Side-chain swaps in a minibinder against a HigB family toxin

The target was a type II toxin-antitoxin system HigB family toxin from Betaproteobacteria.

Target sequence: MRLIGRDKLKHPSPEALAWLTKWTAEVLVAQWKGPDDVFLQFPKAKVSQTGNFLFMVEDQQLELSLIVAFPQGIVLVNDLREILKNGS

Starting binder: GEEEELLGETEEDRIYRELEKKRGAIRRSSREIKRLAREYDEAYAAGSPEAKRAREELIAALKRSSSDMKELAKKFGGLEKHFFAFVALLLNA

Computed backbone of the complex, before any changes:
């Protein structure tokens, strides 16, 4: 996939940054033909009400949001935001 | 009739034919998305204040494409999982 909007992949936590770096490498070599390919590679991924793909950055209470153009092979990083979870 | 002479036609063949009718619009949308992605990357790398606007335009184009693809997919019922593969083939042909 072509990954764009990497400017959003910033976080002060070294653990979060390491996860995002590994995730980036996996996406760059991925060939997602449709939503099912995303879920096969990332079984915990979800889809928002607006059709965005949502990834939990484990142990960091962070949510990574994507917009994916499957026919064009493009992934836009939409947002990386902290979420309030207790005991997840 | 003529449709009977085409008795080998699968739902996949019908889907591909319907997508071919939309080929021009799908290709224009794809070129627009690729152009906007380049413009965003270049504006961001340059530290340009236009990067915010370029990103918003790209998001809008991506959402419009997603909405159009949903409308097309509705016409194909249970074959939605093959839909994206056929659109990718159409764009690469």
């Amino acid at each position: 996939m072509r990954l764009i909007g990497r400017d959003k992949l910033k976080h002060p936590s070294p653990e979060a940054l390491a996860w995002l770096t590994k995730w980036t490498a996996e996406v760059l070599v991925a060939q997602w033909k449709g939503p099912d390919d995303v879920f096969l590679q990332f079984p915990k991924a979800k889809v928002s009400q607006t059709g965005n793909f949502l990834f939990m950055v484990e142990d960091q209470q962070l949510e990574l949001s994507l917009i994916v153009a499957f026919p064009q092979g493009i992934v836009l990083v939409n947002d990386l935001r902290e979420i309030l979870k207790n005991g997840s | 009739g003529e449709e009977e002479e085409l008795l080998g036609e699968t739902e996949e063949d019908r889907i591909y034919r319907e997508l071919e009718k939309k080929r021009g619009a799908i290709r224009r949308s794809s070129r627009e998305i690729k152009r906007l992605a380049r413009e965003y990357d270049e504006a961001y790398a340059a530290g340009s204040p236009e990067a915010k606007r370029a990103r918003e335009e790209l998001i809008a184009a991506l959402k419009r494409s997603s909405s159009d693809m949903k409308e097309l997919a509705k016409k194909f019922g249970g074959l939605e999982k093959h839909f994206f593969a056929f659109v990718a083939l159409l764009l690469n042909a």

Nothing was tested at the bench; every structure and every effect on binding is a prediction.

1. With A37F, the binder's predicted affinity fell sharply. A37, on binder helix 2, had only grazed target R2 and I4, and the variant could not be placed reliably on the target. The likely reading is that this spot had room for a methyl group but not an aromatic ring. The starting binder remained the parent sequence.

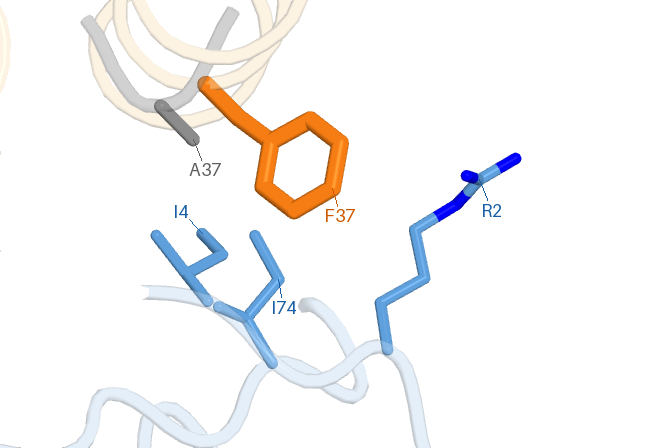
A37F beside target R2, I4 and I74, with the old side chain gray, the new one orange and target residues blue. In every panel, a dashed line is a polar contact in that particular model; a bond that most other predictions lack is treated as absent in the text.

2. S30A+R55Q greatly weakened predicted binding, leaving no dependable pose, and was dropped. Binder S30 had rested against target Q72. R55, on helix 3, had lain against target K8 and hydrogen-bonded to the backbone of V77 and N78. Glutamine removed a positive charge near K8, but is shorter and has fewer hydrogen-bond donors. Either swap could have caused the loss.

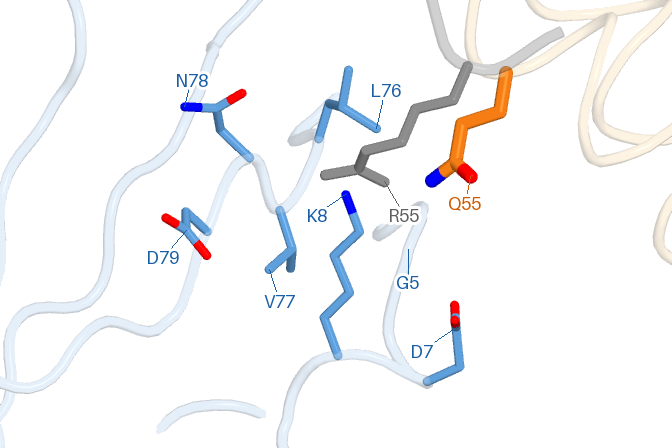
R55Q with target K8, V77, N78 and their neighbors.

3. For L62M+F84V, the prediction was that binding held about level. Binder M62 kept leucine's contacts with target I67 and L76 and also reached I74. On helix 4, the smaller V84 still touched target F70 and P71 but gave up G34 and P35. Binder S65 gained a hydrogen bond to target Q72, while S30 lost touch with it. Gains and losses may have cancelled, and the parent sequence stayed.

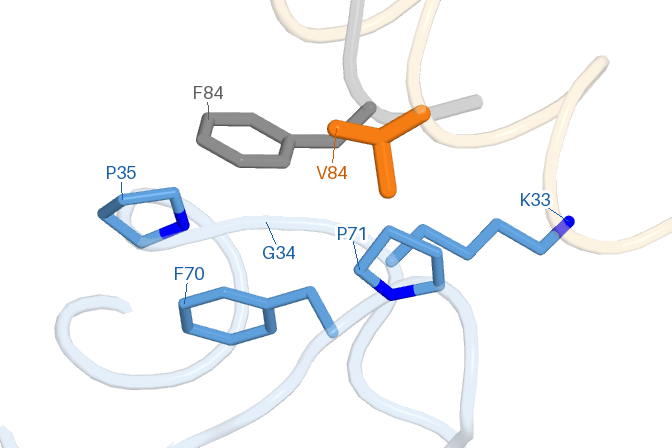
F84V among target K33, G34, P35, F70 and P71.

4. When the binder carried D41E, its predicted affinity rose. D41, on helix 2, had formed a salt bridge with target R2. Glutamate kept that bridge and also leaned against target I4, presumably because its extra methylene supplied reach and nonpolar surface without altering the charge. This variant became the parent sequence.

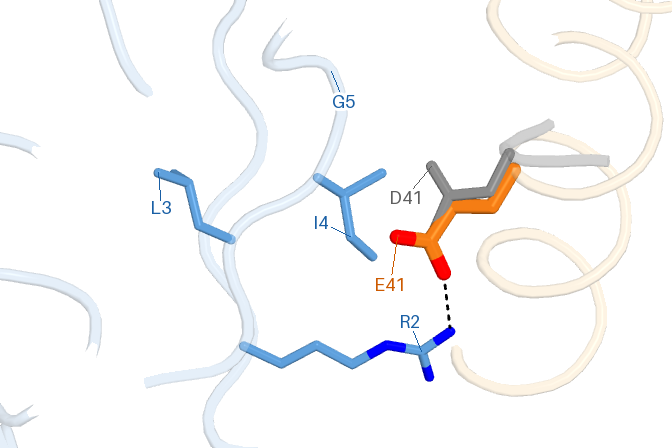
D41E next to target R2, L3, I4 and G5.

5. R55M+L62A cut predicted binding severely and was discarded, with no trustworthy placement found. Methionine could not supply the side-chain hydrogen bonds that binder R55 had made to the target backbone. Alanine was probably too short to cover target I67 and L76 as L62 had. The two effects could not be separated.

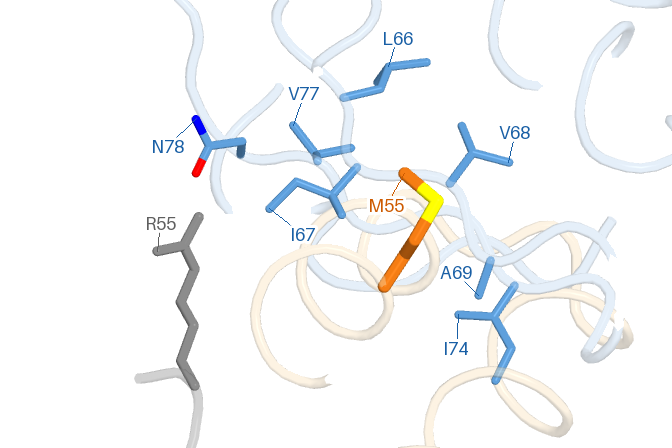
R55M with target residues including I67, V77 and N78, the variant overlaid on the earlier design's pose.

6. The pair in this round was E80Q+L91V, and modelled binding scarcely moved. Binder position 80 made no lasting target contact with either side chain. V91 sat against target P71 as leucine had, suggesting that a smaller nonpolar group sufficed there. Binder S30 gained a hydrogen bond to target Q72, but the parent sequence was not replaced.

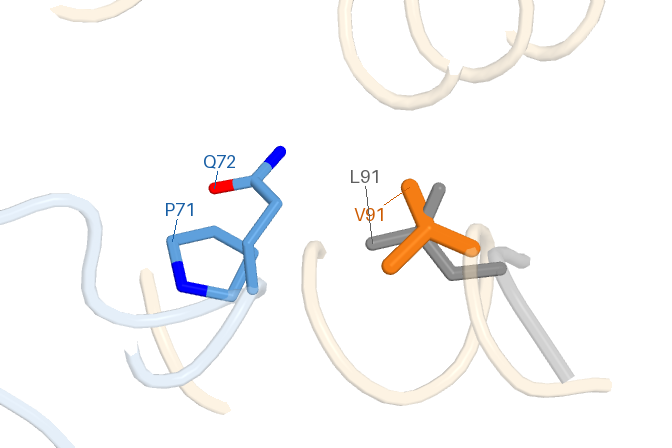
L91V near target P71 and Q72.

7. Given E41K+L58F, the binder lost much of its predicted affinity and had no convincing pose. Lysine put a positive charge where binder E41 had paired with target R2, plausibly turning attraction into repulsion. Phenylalanine enlarged the helix 3 side chain that had touched target L76. This round alone could not apportion the loss, and neither swap was kept.

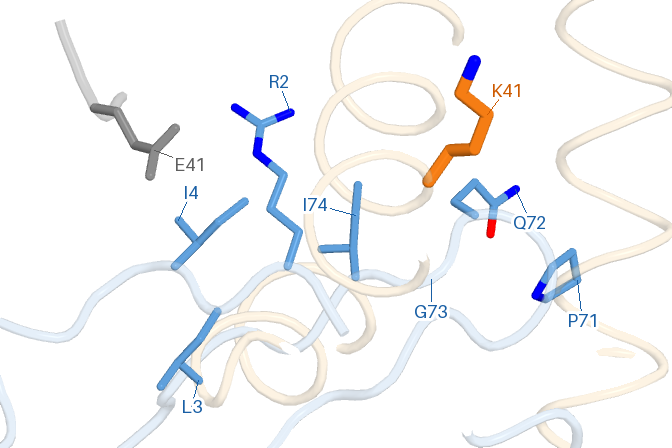
E41K with target R2, I4 and nearby residues, the variant superimposed on the earlier design's pose.

8. S30H+R55F weakened predicted binding drastically and was set aside. No reliable complex emerged. Histidine added bulk beside target Q72, and phenylalanine had no donors for the backbone of target V77 and N78. Glutamine, methionine and phenylalanine had now each replaced binder R55 in a poorly faring variant. That pointed to the value of arginine's hydrogen bonds, although a second swap was always present.

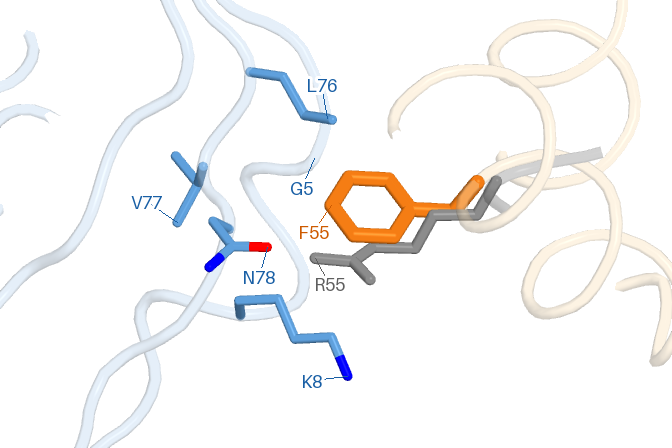
R55F near target K8, V77 and N78, the variant set onto the earlier design's pose.

9. In the case of K63P+V87M, predicted binding became far worse, and the pose was uncertain. Binder K63 had lain against target I67, and V87 against target P71. Proline lacks the amide hydrogen needed within a helix and may have distorted helix 3, though the longer methionine could also have crowded P71. The parent sequence stood.

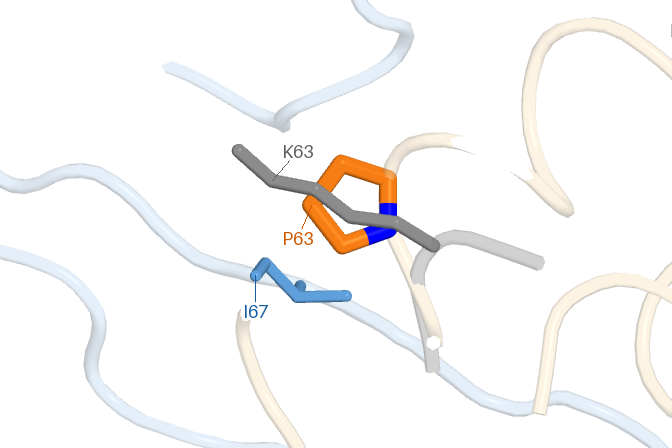
K63P beside target I67, the variant overlaid on the earlier design's pose.

10. With E41H+E80Y, predicted affinity dropped steeply, and the binder could not be positioned with confidence. Histidine lacks the negative charge that binder E41 had offered target R2. Position 80 had made no regular target contact and had tolerated glutamine, so the lost salt bridge was the likelier cause, although tyrosine's bulk could not be excluded. The pair was dropped.

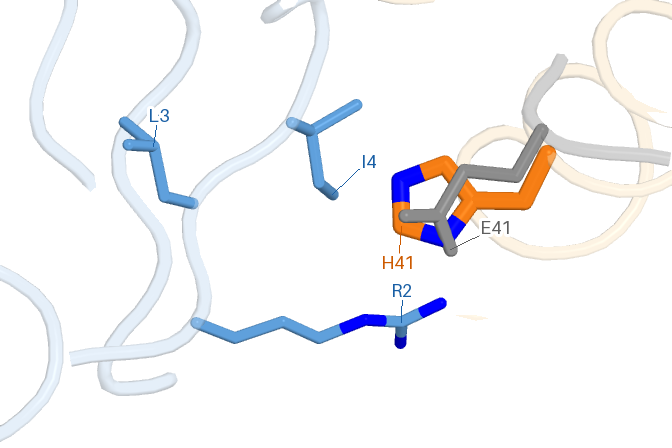
E41H by target R2, L3 and I4, the variant placed on the earlier design's pose.

11. K34T+L58K greatly reduced predicted binding and left the pose unresolved. Binder K34 had only brushed target R2, Q72 and I74, whereas L58 had rested on target L76. A charged lysine is a poor partner for that nonpolar side chain, and threonine is less favorable in a helix than lysine. Both may have contributed, and neither was carried forward.

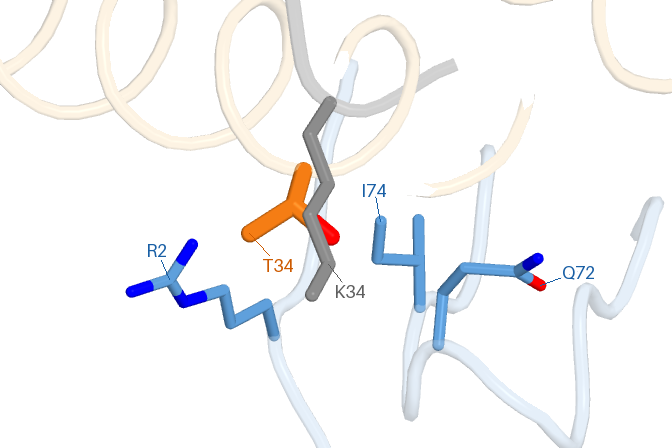
K34T with target R2, Q72 and I74.

12. Next came Y44F+L62E, for which predicted binding was much poorer, with no credible placement. Binder Y44 had touched target D7, and phenylalanine preserved its ring while removing the hydroxyl. The more drastic change put a carboxylate at binder position 62, facing target I67 and L76, where shedding water would probably be costly. The parent sequence was retained.

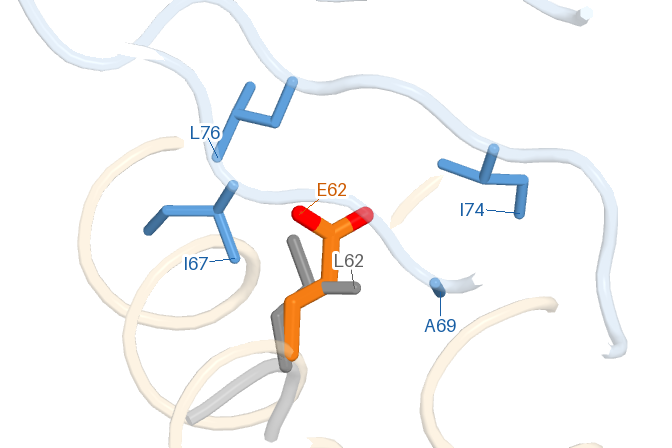
L62E facing target I67, A69, I74 and L76, the variant superimposed on the earlier design's pose.

13. When the binder carried K81R, its predicted affinity stayed about the same. K81, on helix 4, had no persistent target contact, while arginine formed a salt bridge with target D37. Binder F84 meanwhile lost contact with target F70. The new bridge brought no clear net benefit, and the swap was not kept.

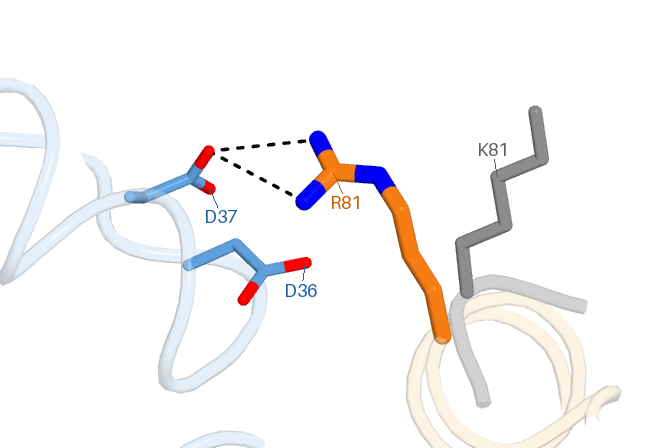
K81R near target D36 and D37.

14. K63Y+S65Q strengthened predicted binding. Both positions lay on binder helix 3. Y63 kept lysine's contact with target I67 and also met target N52, hydrogen-bonding to it. S65 had hardly reached target Q72, but the longer glutamine hydrogen-bonded to it and rested on P71. Binder S30 also gained a hydrogen bond to Q72, and binder I33 settled against it. Each swap seemed to pair added surface with a matching polar group, and together they entered the parent sequence.

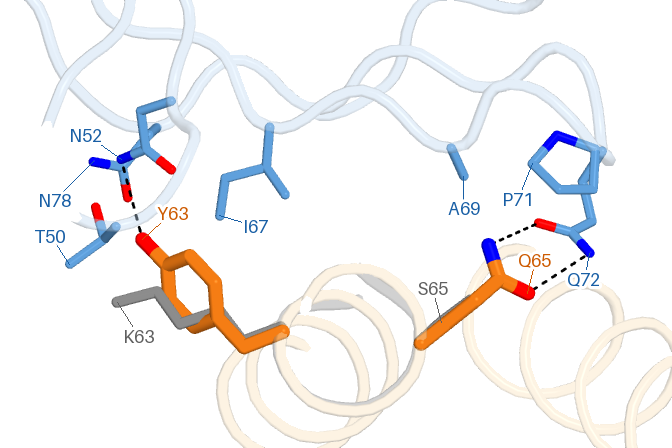
K63Y+S65Q with target N52, I67, P71, Q72 and neighboring residues.

15. For L58F+A85E, the prediction was that binding improved, and both swaps joined the parent sequence. Binder F58 kept the contact with target L76 and extended to I4, although binder Y40 lost its contact with target G5 and its hydrogen bond to D7. Position 85 stayed clear of the target, so wider nonpolar coverage by the ring was the likely, though unisolated, cause. This also suggested that E41K had been the main problem in round 7.

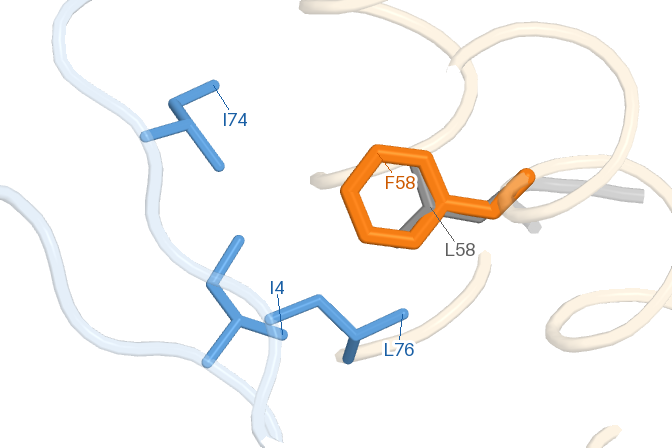
L58F among target I4, I74 and L76.

16. With S30H+K34D, predicted affinity fell, and the parent sequence stayed. Binder H30 preserved serine's contact and hydrogen bond with target Q72. Binder K34 had by now come to rest against Q72, but the short aspartate only skimmed R2, Q72 and I74. Binder F84 also lost contact with target K33. Losing lysine's long side chain may have mattered, though a cost from histidine remained possible.

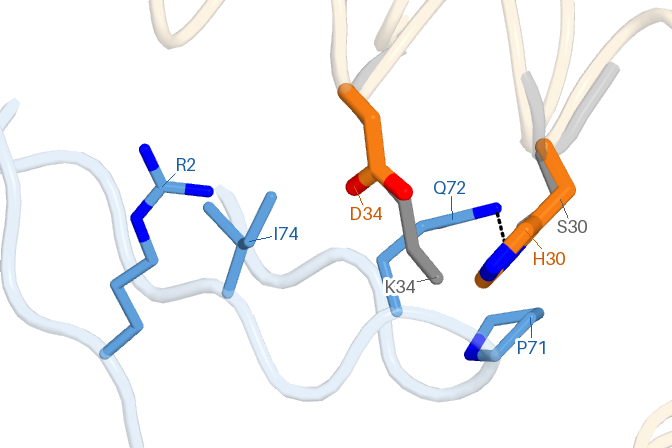
S30H+K34D beside target R2, P71, Q72 and I74.

17. R38V+Y63S weakened predicted binding by a wide margin and was rejected. Binder position 38 was only in slight contact with target R2 before and after, whereas S63 lost tyrosine's hold on target N52 and I67. Binder L62 also left target L76, and F84 left target K33 and G34. Binder Y40 regained target G5 and D7, and F58 reached I74, without making up the loss. Removing the tyrosine was probably the larger cost, though valine may also have unsettled helix 2.

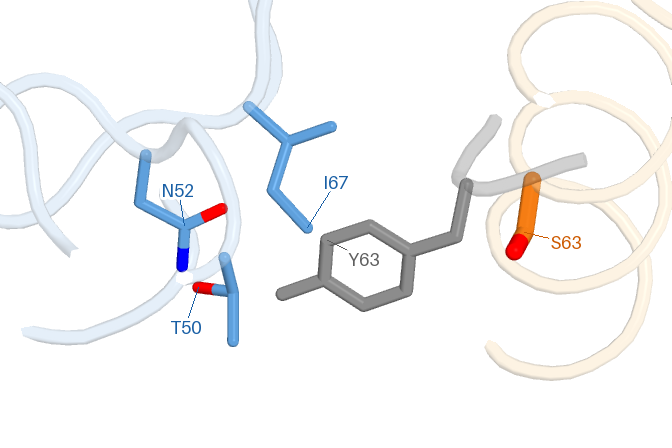
Y63S with target T50, N52 and I67.

18. The pair here was S30W+Y44F, and predicted binding worsened greatly. Binder W30 touched target Q72 and I74 but lacked serine's hydrogen bond, while F44 still met target D7. The pose shifted: binder I33 and K34 left Q72, and R55 lost its hydrogen bond to the target N78 backbone. New contacts from binder F58 to target I74 and from L91 to Q72 did not compensate. The bulky indole may have displaced the binder, and the pair was discarded.

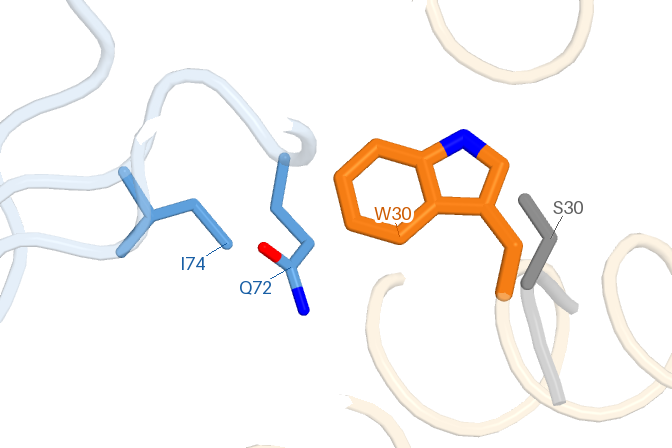
S30W near target Q72 and I74, with the old binder overlaid on the new pose.

19. When K81R was tried on the updated parent sequence, predicted affinity again held about steady. Binder K81 had been just within reach of target D36, and arginine once more formed a salt bridge with target D37. A bridge at the edge of the interface may gain little over contact with water. The swap was not kept.

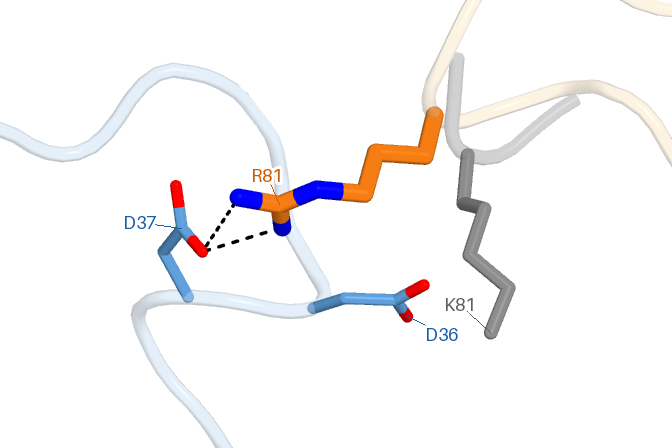
K81R alongside target D36 and D37.

The best design was the parent sequence from round 15, carrying D41E+L58F+K63Y+S65Q+A85E. Its predicted binding was far better than that of the starting binder, and its interface was modelled with confidence.

Final binder: GEEEELLGETEEDRIYRELEKKRGAIRRSSREIKRLAREYEEAYAAGSPEAKRAREEFIAALYRQSSDMKELAKKFGGLEKHFFEFVALLLNA

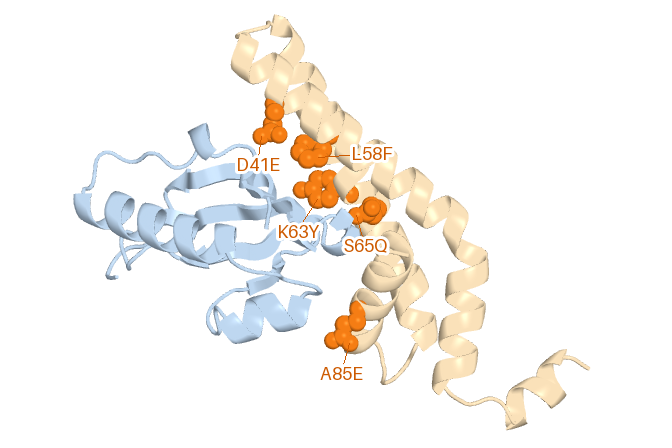
The whole final complex, with the target pale blue, the binder pale orange and side chains that differ from the start as orange spheres.

The predictions favored nonpolar coverage of the target strands bearing I4, I67 and L76, supplied by binder F58, I59 and L62, with Y40 also on I4. A second nonpolar group, binder F84, V87 and L91, covered target K33 to P35, F70 and P71. Methionine at 62 and valine at 84 or 91 were tolerated within the pairs tried.

Around these patches, the predictions favored polar side chains with enough reach: glutamate at binder 41 for target R2, tyrosine at 63 for N52 and I67, and glutamine at 65 for Q72. The best design also kept arginine at 55 for the target V77 and N78 backbone, despite nearby K8, along with a small serine at 30 and a long lysine at 34 beside Q72, and tyrosine at 44 against D7.

The clearest thing to avoid was a bulky ring at binder 37. Evidence from paired swaps also argued against losing the acid at 41 or the arginine at 55, placing charges at 58 or 62, shrinking 62 or 63, putting proline in helix 3, and crowding position 30 with tryptophan. An extra salt bridge from binder position 81 offered no clear predicted gain.